# Reading a minibinder interface through its replacements

The target is a carboxymuconolactone decarboxylase family protein from the Vibrio harveyi group, possibly a single domain of it: MKEFGSLSERQRELISLNVANYNQCHYCVSGHTFSAKRIGLTLEECSDAQRGIAEDSGEQAMLFLSRTILERKGNISQDDIELAFYNGLTENQIIQVCAWTALNTFSNWVNNITKPKIDFPKIDII

The starting design is a three-helix minibinder of 94 residues: SELTEEQRKQLWEIQQAVHAKFEEKIDELSEKYEDKPDKNPDSIRSKIAALFYEIVEDIVDEFDTIGSNSPPLLIILRQIIEPLVEFLESFARP

Structure prediction before any mutation:
Amino acid sequence: MKEFGSLSERQRELISLNVANYNQCHYCVSGHTFSAKRIGLTLEECSDAQRGIAEDSGEQAMLFLSRTILERKGNISQDDIELAFYNGLTENQIIQVCAWTALNTFSNWVNNITKPKIDFPKIDII
Amino acid sequence: SELTEEQRKQLWEIQQAVHAKFEEKIDELSEKYEDKPDKNPDSIRSKIAALFYEIVEDIVDEFDTIGSNSPPLLIILRQIIEPLVEFLESFARP
């Protein structure tokens, strides 16, 4: 995963922050901001990711697709997929954005139910 | 929270198992499709459906192994697993 044709660690964190914001998971927003900072993302990048915004056009396309998946509750259309290709995503990236969005949604739901103690700096949901 | 400490631990273990399964399947997918981009949206839906079908099968098997004998935990797991399964299966709908 890490080395070939996959989402980078940075890209995974951006998607995770976007998904955590959408699902309103305070624990997840705080935890992913903590993790993202350790790999070099700025607080501004993390805040933007919560809003579904990235400066890199490819990363912007990933966040847009991820938000579409969430809004459609997974039922994305043929037009949604074609737009992702038009925006420059590869097939592998599209599939991985779908998978990472689903995984993070699951984790957000578990954390919203279990409400674990926030052991890292608390970050507001935007 | 209404959850006991033991129930929290059991849910955490399930969460880790699901996370590990997704990462395993994503790694397998990256190897399988790395060289051959396919811009046909219907083909992509099939690949996503196959990926998620395998994940759902493994989650259900793990669920049966880990947490089948606690009614309060079962209720919580249904609240999480059933929507997750529905979410994953929606990718396959035309």

The target's site is mostly helical, with a nonpolar stretch including I95, C98, A99, A102, L103 and F106, flanked by E91 and the K73–I76 loop. Structures and binding effects alike are evaluated in silico, not measured.

Each trial alters the reference, the best binder so far. Replacements carry forward only when their design becomes the reference.

## Trial 1: S to D at position 43, F to Q at position 52

Problem: What do two polar replacements in binder helix 2 do?

Solution: The design scores far below the reference, with no reliable pose. Binder S43 has no steady contact, whereas F52 rests on target C98 and A99. Glutamine probably suits that nonpolar patch poorly, though the aspartate could also contribute.

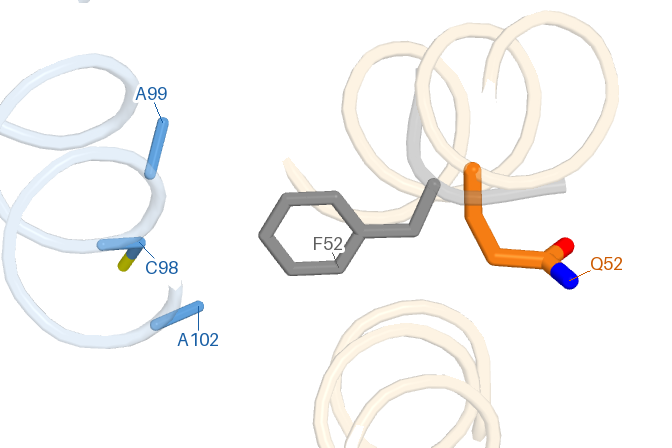
F to Q at position 52 beside target C98, A99 and A102, with the old side chain gray, the new orange and target residues blue. Here and below, any dashes link polar atoms that lie close in one sampled model; the description keeps to bonds found in a majority of the models.

## Trial 2: F to L at position 22, K to L at position 36

Problem: How does leucine fare in helix 1 and the following loop?

Solution: It underperforms badly in silico, and the model cannot place the binder confidently. Binder F22 covers target A99, A102 and L103, while K36 only grazes target E91. Losing the broad ring is the likelier cause.

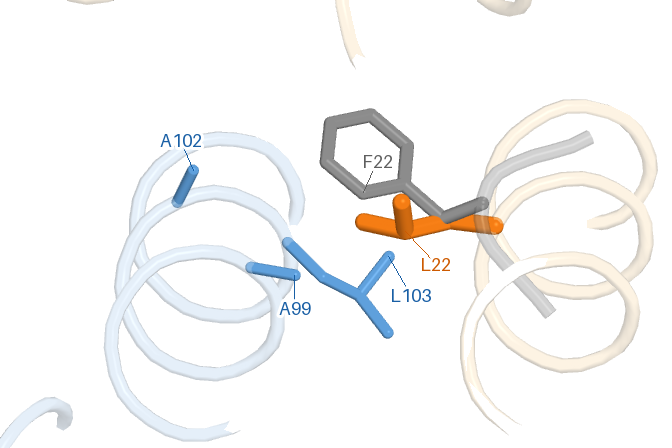
F to L at position 22, with target A99, A102 and L103.

## Trial 3: Q to A at position 15, D to K at position 38

Problem: What follows from shortening a helix 1 side chain and reversing a loop charge?

Solution: This pair scores below the reference. Binder A15 keeps glutamine's contacts with target F106 and V110. Binder K38 meets target F85 and removes a like charge near target E91, but the backbone hydrogen bond to E91 disappears, possibly outweighing that relief.

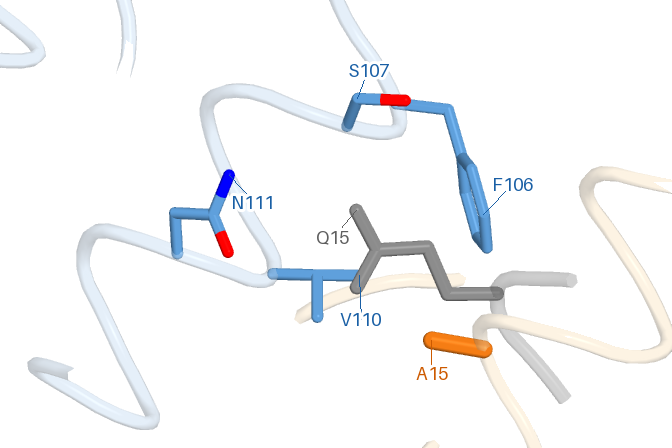
Q to A at position 15, with target F106, S107, V110 and N111.

## Trial 4: F to K at position 22, P to G at position 41

Problem: What happens when helices 1 and 2 each exchange a ring for flexibility?

Solution: The design underperforms in silico. Of phenylalanine's three partners, binder K22 keeps only target L103. Binder G41 loses proline's packing against target Q78, I81 and E82. Either loss could matter.

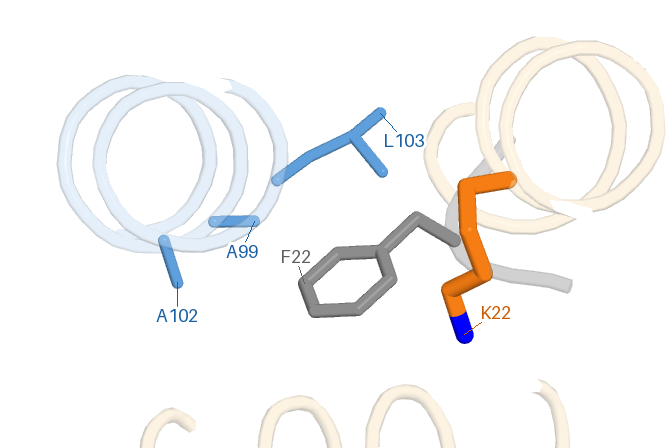
F to K at position 22, with target A99, A102 and L103.

## Trial 5: Y to L at position 33, S to N at position 90

Problem: How do these replacements in helices 1 and 3 compare?

Solution: Together they outperform the reference in silico and take its place. Binder L33 packs against target E91 and N92, where tyrosine has no steady contact. Binder N90 still lies against target G74 and N75, but of serine's hydrogen bonds keeps only that to the target K73 backbone. The added packing may explain the gain, though neither replacement is tested alone.

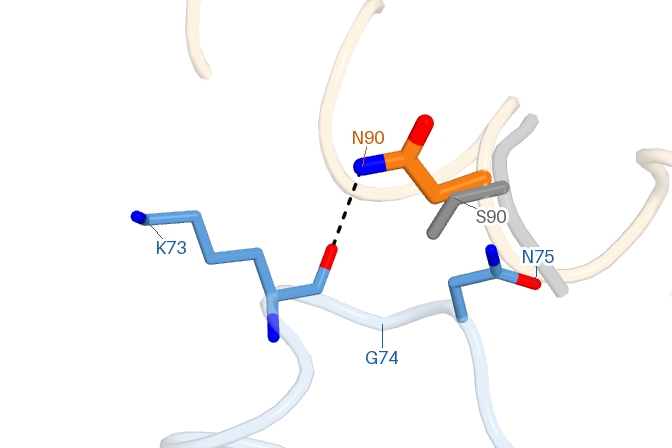
S to N at position 90, with target K73, G74 and N75.

## Trial 6: K to N at position 36, F to H at position 87

Problem: Can the loop take asparagine and helix 3 histidine?

Solution: The result falls far below the reference in silico. Binder F87 spans target I69, K73, G74 and A102, but histidine reaches only K73. Binder N36 loses just a marginal contact, so the smaller, more polar ring seems the greater liability.

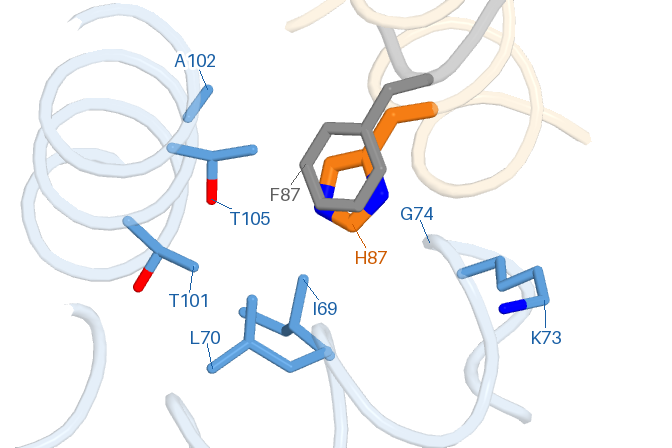
F to H at position 87, with target I69, K73, G74 and A102.

## Trial 7: V to I at position 18, K to Y at position 47

Problem: What does extra bulk in helices 1 and 2 do?

Solution: It underperforms by a wide margin in silico. Binder I18 meets target F106 as valine does. Binder K47 forms a salt bridge with target E91, which neutral tyrosine cannot replace, and that loss plausibly contributes.

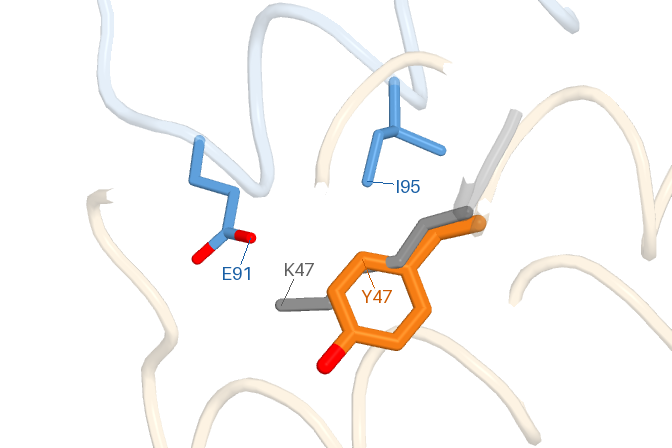
K to Y at position 47, with target E91 and I95.

## Trial 8: I to F at position 80

Problem: How does an aromatic ring fare here in helix 3?

Solution: It scores below the reference. Binder F80 adds target W109 to isoleucine's partners F106, V110 and I113. Elsewhere, hydrogen bonds to target S107 and Q78 vanish, suggesting that the larger ring shifts the binder's fit.

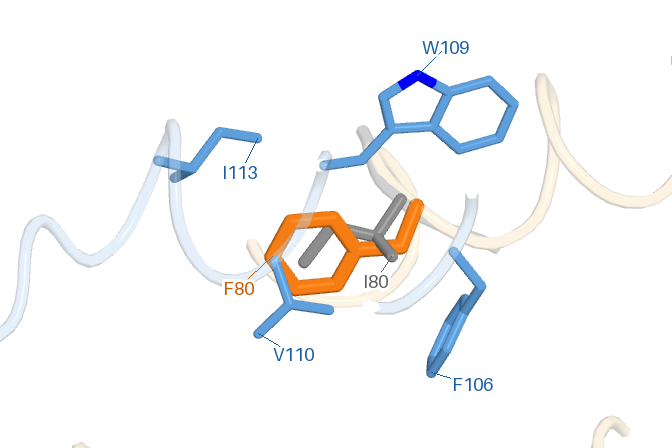
I to F at position 80, with target F106, W109, V110 and I113.

## Trial 9: I to A at position 44

Problem: What comes of trimming this helix 2 side chain?

Solution: Alanine scores above isoleucine, and this design becomes the reference. Binder I44 touches target I81, F85 and E91; A44 keeps only F85, while binder R45 now packs against I81. A smaller side chain may let the helix settle more comfortably.

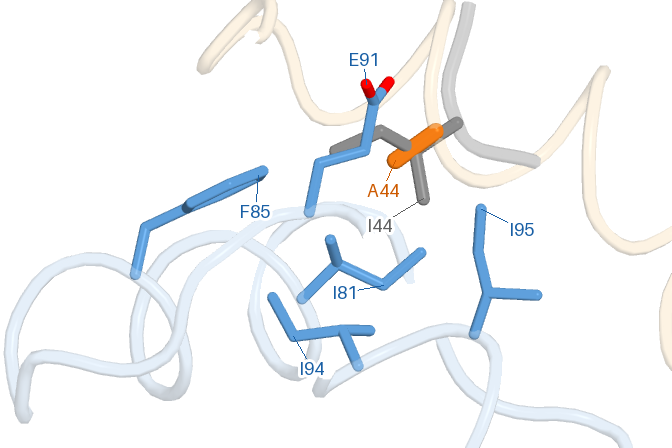
I to A at position 44, with target I81, F85 and E91.

## Trial 10: F to M at position 22, F to L at position 91

Problem: Can aliphatic side chains stand in for rings in helices 1 and 3?

Solution: The design scores far below the reference. Binder M22 loses target A99 and A102, keeping L103. Binder L91 gains a backbone hydrogen bond with target G74 but loses target I69. Both probably cover the nonpolar surface less well.

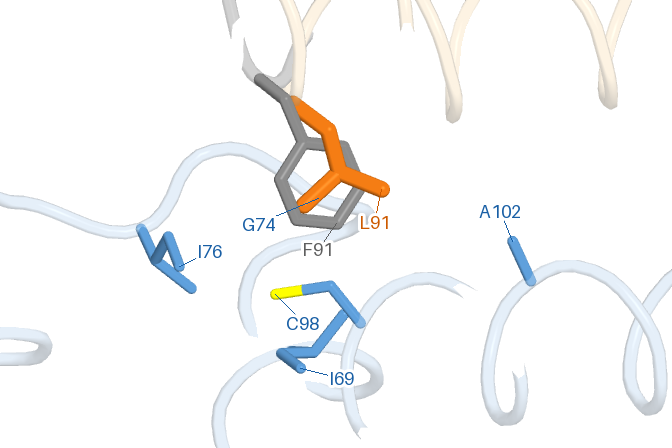
F to L at position 91, with target I69, G74, I76 and C98.

## Trial 11: L to G at position 33, I to R at position 48

Problem: How do glycine in helix 1 and arginine in helix 2 fare?

Solution: They underperform severely in silico, leaving no dependable pose. Binder L33 rests on target N92, and binder I48 on target I95 and C98. Glycine may weaken its helix, while arginine would bring charge to a nonpolar patch.

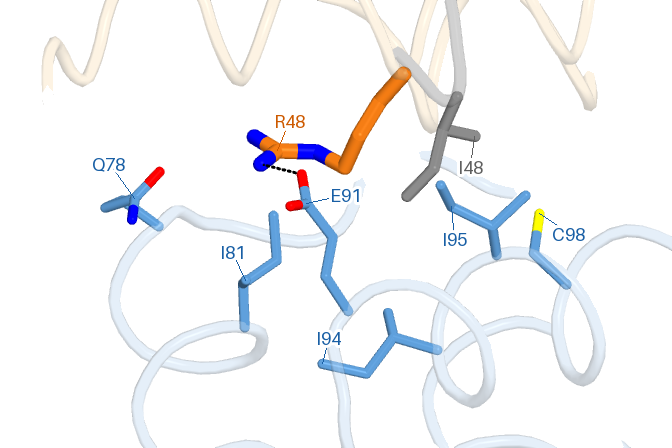
I to R at position 48, with target I94, I95 and C98.

## Trial 12: E to A at position 23, L to I at position 84

Problem: What follows from removing a helix 1 charge and moving a helix 3 branch point?

Solution: The pair scores far below the reference. Binder position 23 has no steady contact either way, and binder I84 keeps target F106 while adding W109. These contacts do not explain the drop.

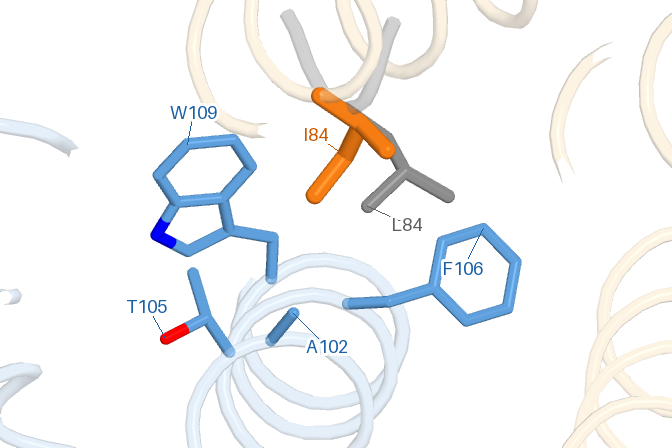
L to I at position 84, with target F106 and W109.

## Trial 13: I to V at position 76, F to Y at position 87

Problem: What do two conservative replacements in helix 3 do?

Solution: They underperform in silico. Binder V76 packs against target I113, which isoleucine only brushes. Binder Y87 keeps target K73, G74 and A102 but loses I69. The pairing leaves the cause unresolved.

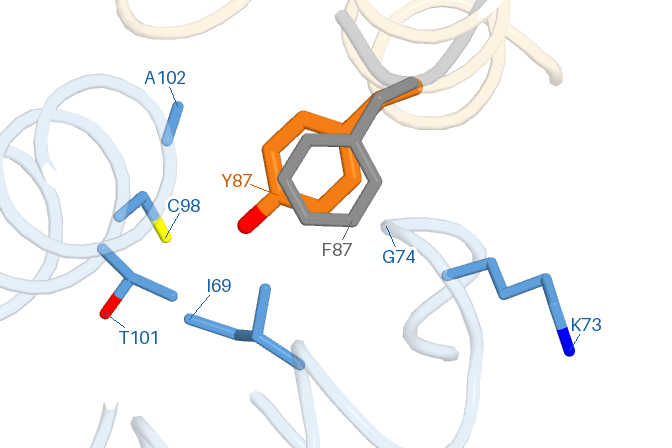
F to Y at position 87, with target I69, K73, G74 and A102.

## Trial 14: S to Y at position 30, D to H at position 38

Problem: How do new rings in helix 1 and the loop compare?

Solution: The design scores level with the reference, which stays. Binder Y30 hydrogen-bonds to target N92 and Q96, as serine does, and also reaches target K2, G5 and S6. Binder H38 remains peripheral. A wider footprint brings no predicted gain here.

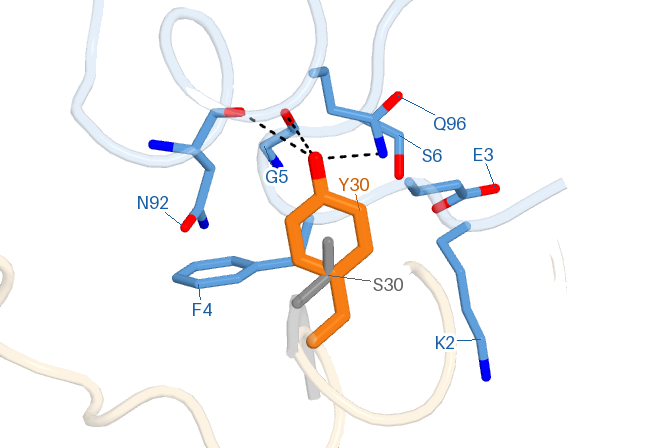
S to Y at position 30, with target K2, G5, S6, N92 and Q96.

## Trial 15: E to R at position 23, L to K at position 88

Problem: What does positive charge in helices 1 and 3 do?

Solution: This design far outperforms the reference in silico and succeeds it. Neither new residue contacts the target steadily, and binder L88 only skims target A102. Elsewhere, binder F52, F63 and P83 gain target A102, F106 and T105 respectively, while other contacts lapse. The effect may be indirect, and neither replacement can be credited alone.

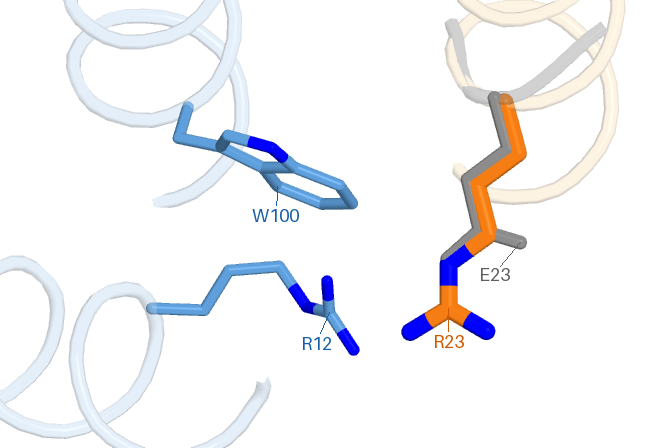
E to R at position 23, with target R12 and W100.

## Trial 16: F to I at position 87, K to L at position 88

Problem: How do neighbouring aliphatic residues fare in helix 3?

Solution: They score far below the reference. Binder I87 keeps target K73 and gains W109, but loses I69, G74, A102 and T105. Binder L88 again skims target A102. Both the missing ring and the reversal of the lysine replacement may contribute.

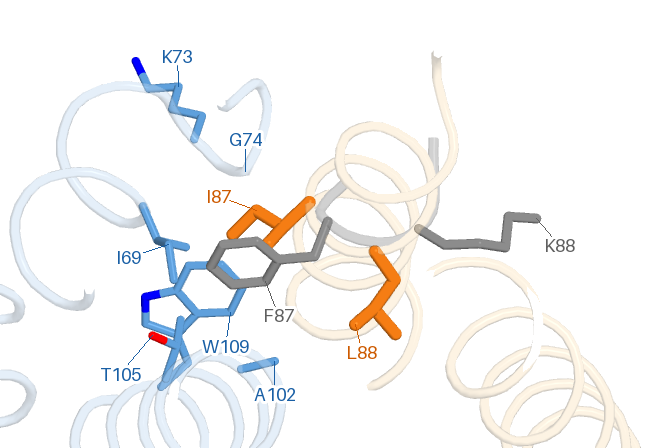
F to I at position 87 and K to L at position 88, with target I69, K73, G74, A102, T105 and W109.

## Trial 17: F to Y at position 87

Problem: What does tyrosine do here on its own?

Solution: It scores about even with the reference, which stays. Binder Y87 preserves phenylalanine's contacts with target I69, K73, G74, A102 and T105. Trial 13's decline may therefore reflect the valine or the different surrounding sequence.

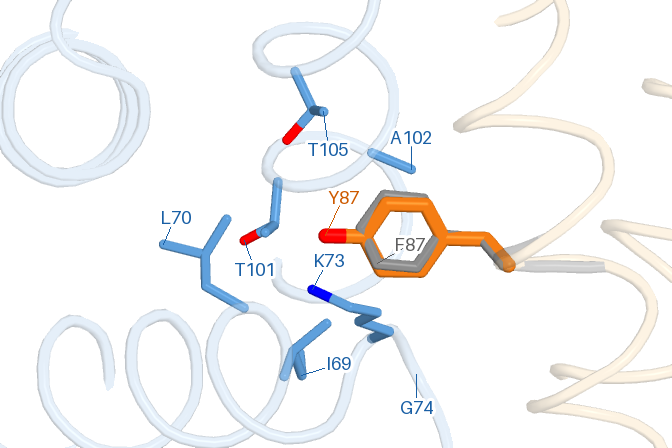
F to Y at position 87, with target I69, K73, G74, A102 and T105.

## The final design and what the target favors

The best design comes from trial 15, carries the replacements of trials 5 and 9, and scores far above the start: SELTEEQRKQLWEIQQAVHAKFREKIDELSEKLEDKPDKNPDSARSKIAALFYEIVEDIVDEFDTIGSNSPPLLIILRQIIEPLVEFKENFARP

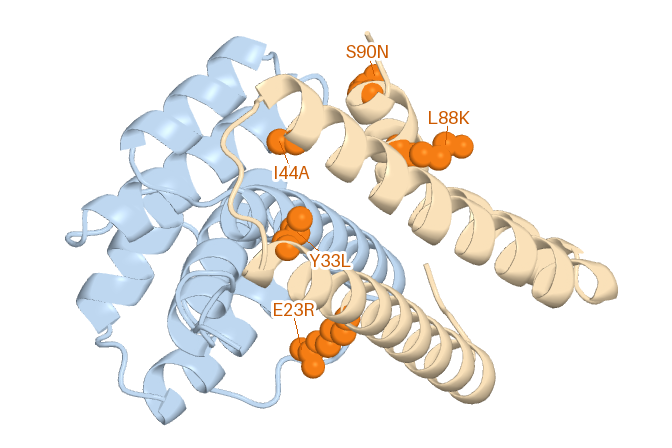
The final complex, with the target pale blue, the binder pale orange and side chains differing from the start as orange spheres.

The predictions favor nonpolar coverage of the target's helical face: binder F22 on target A99 and L103, and binder I48 and F52 around target C98. Near the target's K73–I76 loop, they favor phenylalanine at binder position 91 and phenylalanine or tyrosine at 87. They also favor pairing binder K47 with target E91. Most of this evidence comes from paired replacements.

Single replacements support alanine at binder position 44 and isoleucine over phenylalanine at 80. Binder L33 with N90, and R23 with K88, are favored as pairs. The predictions argue against shrinking the central rings, putting polar groups on nonpolar patches, or adding bulk merely to touch more of the target.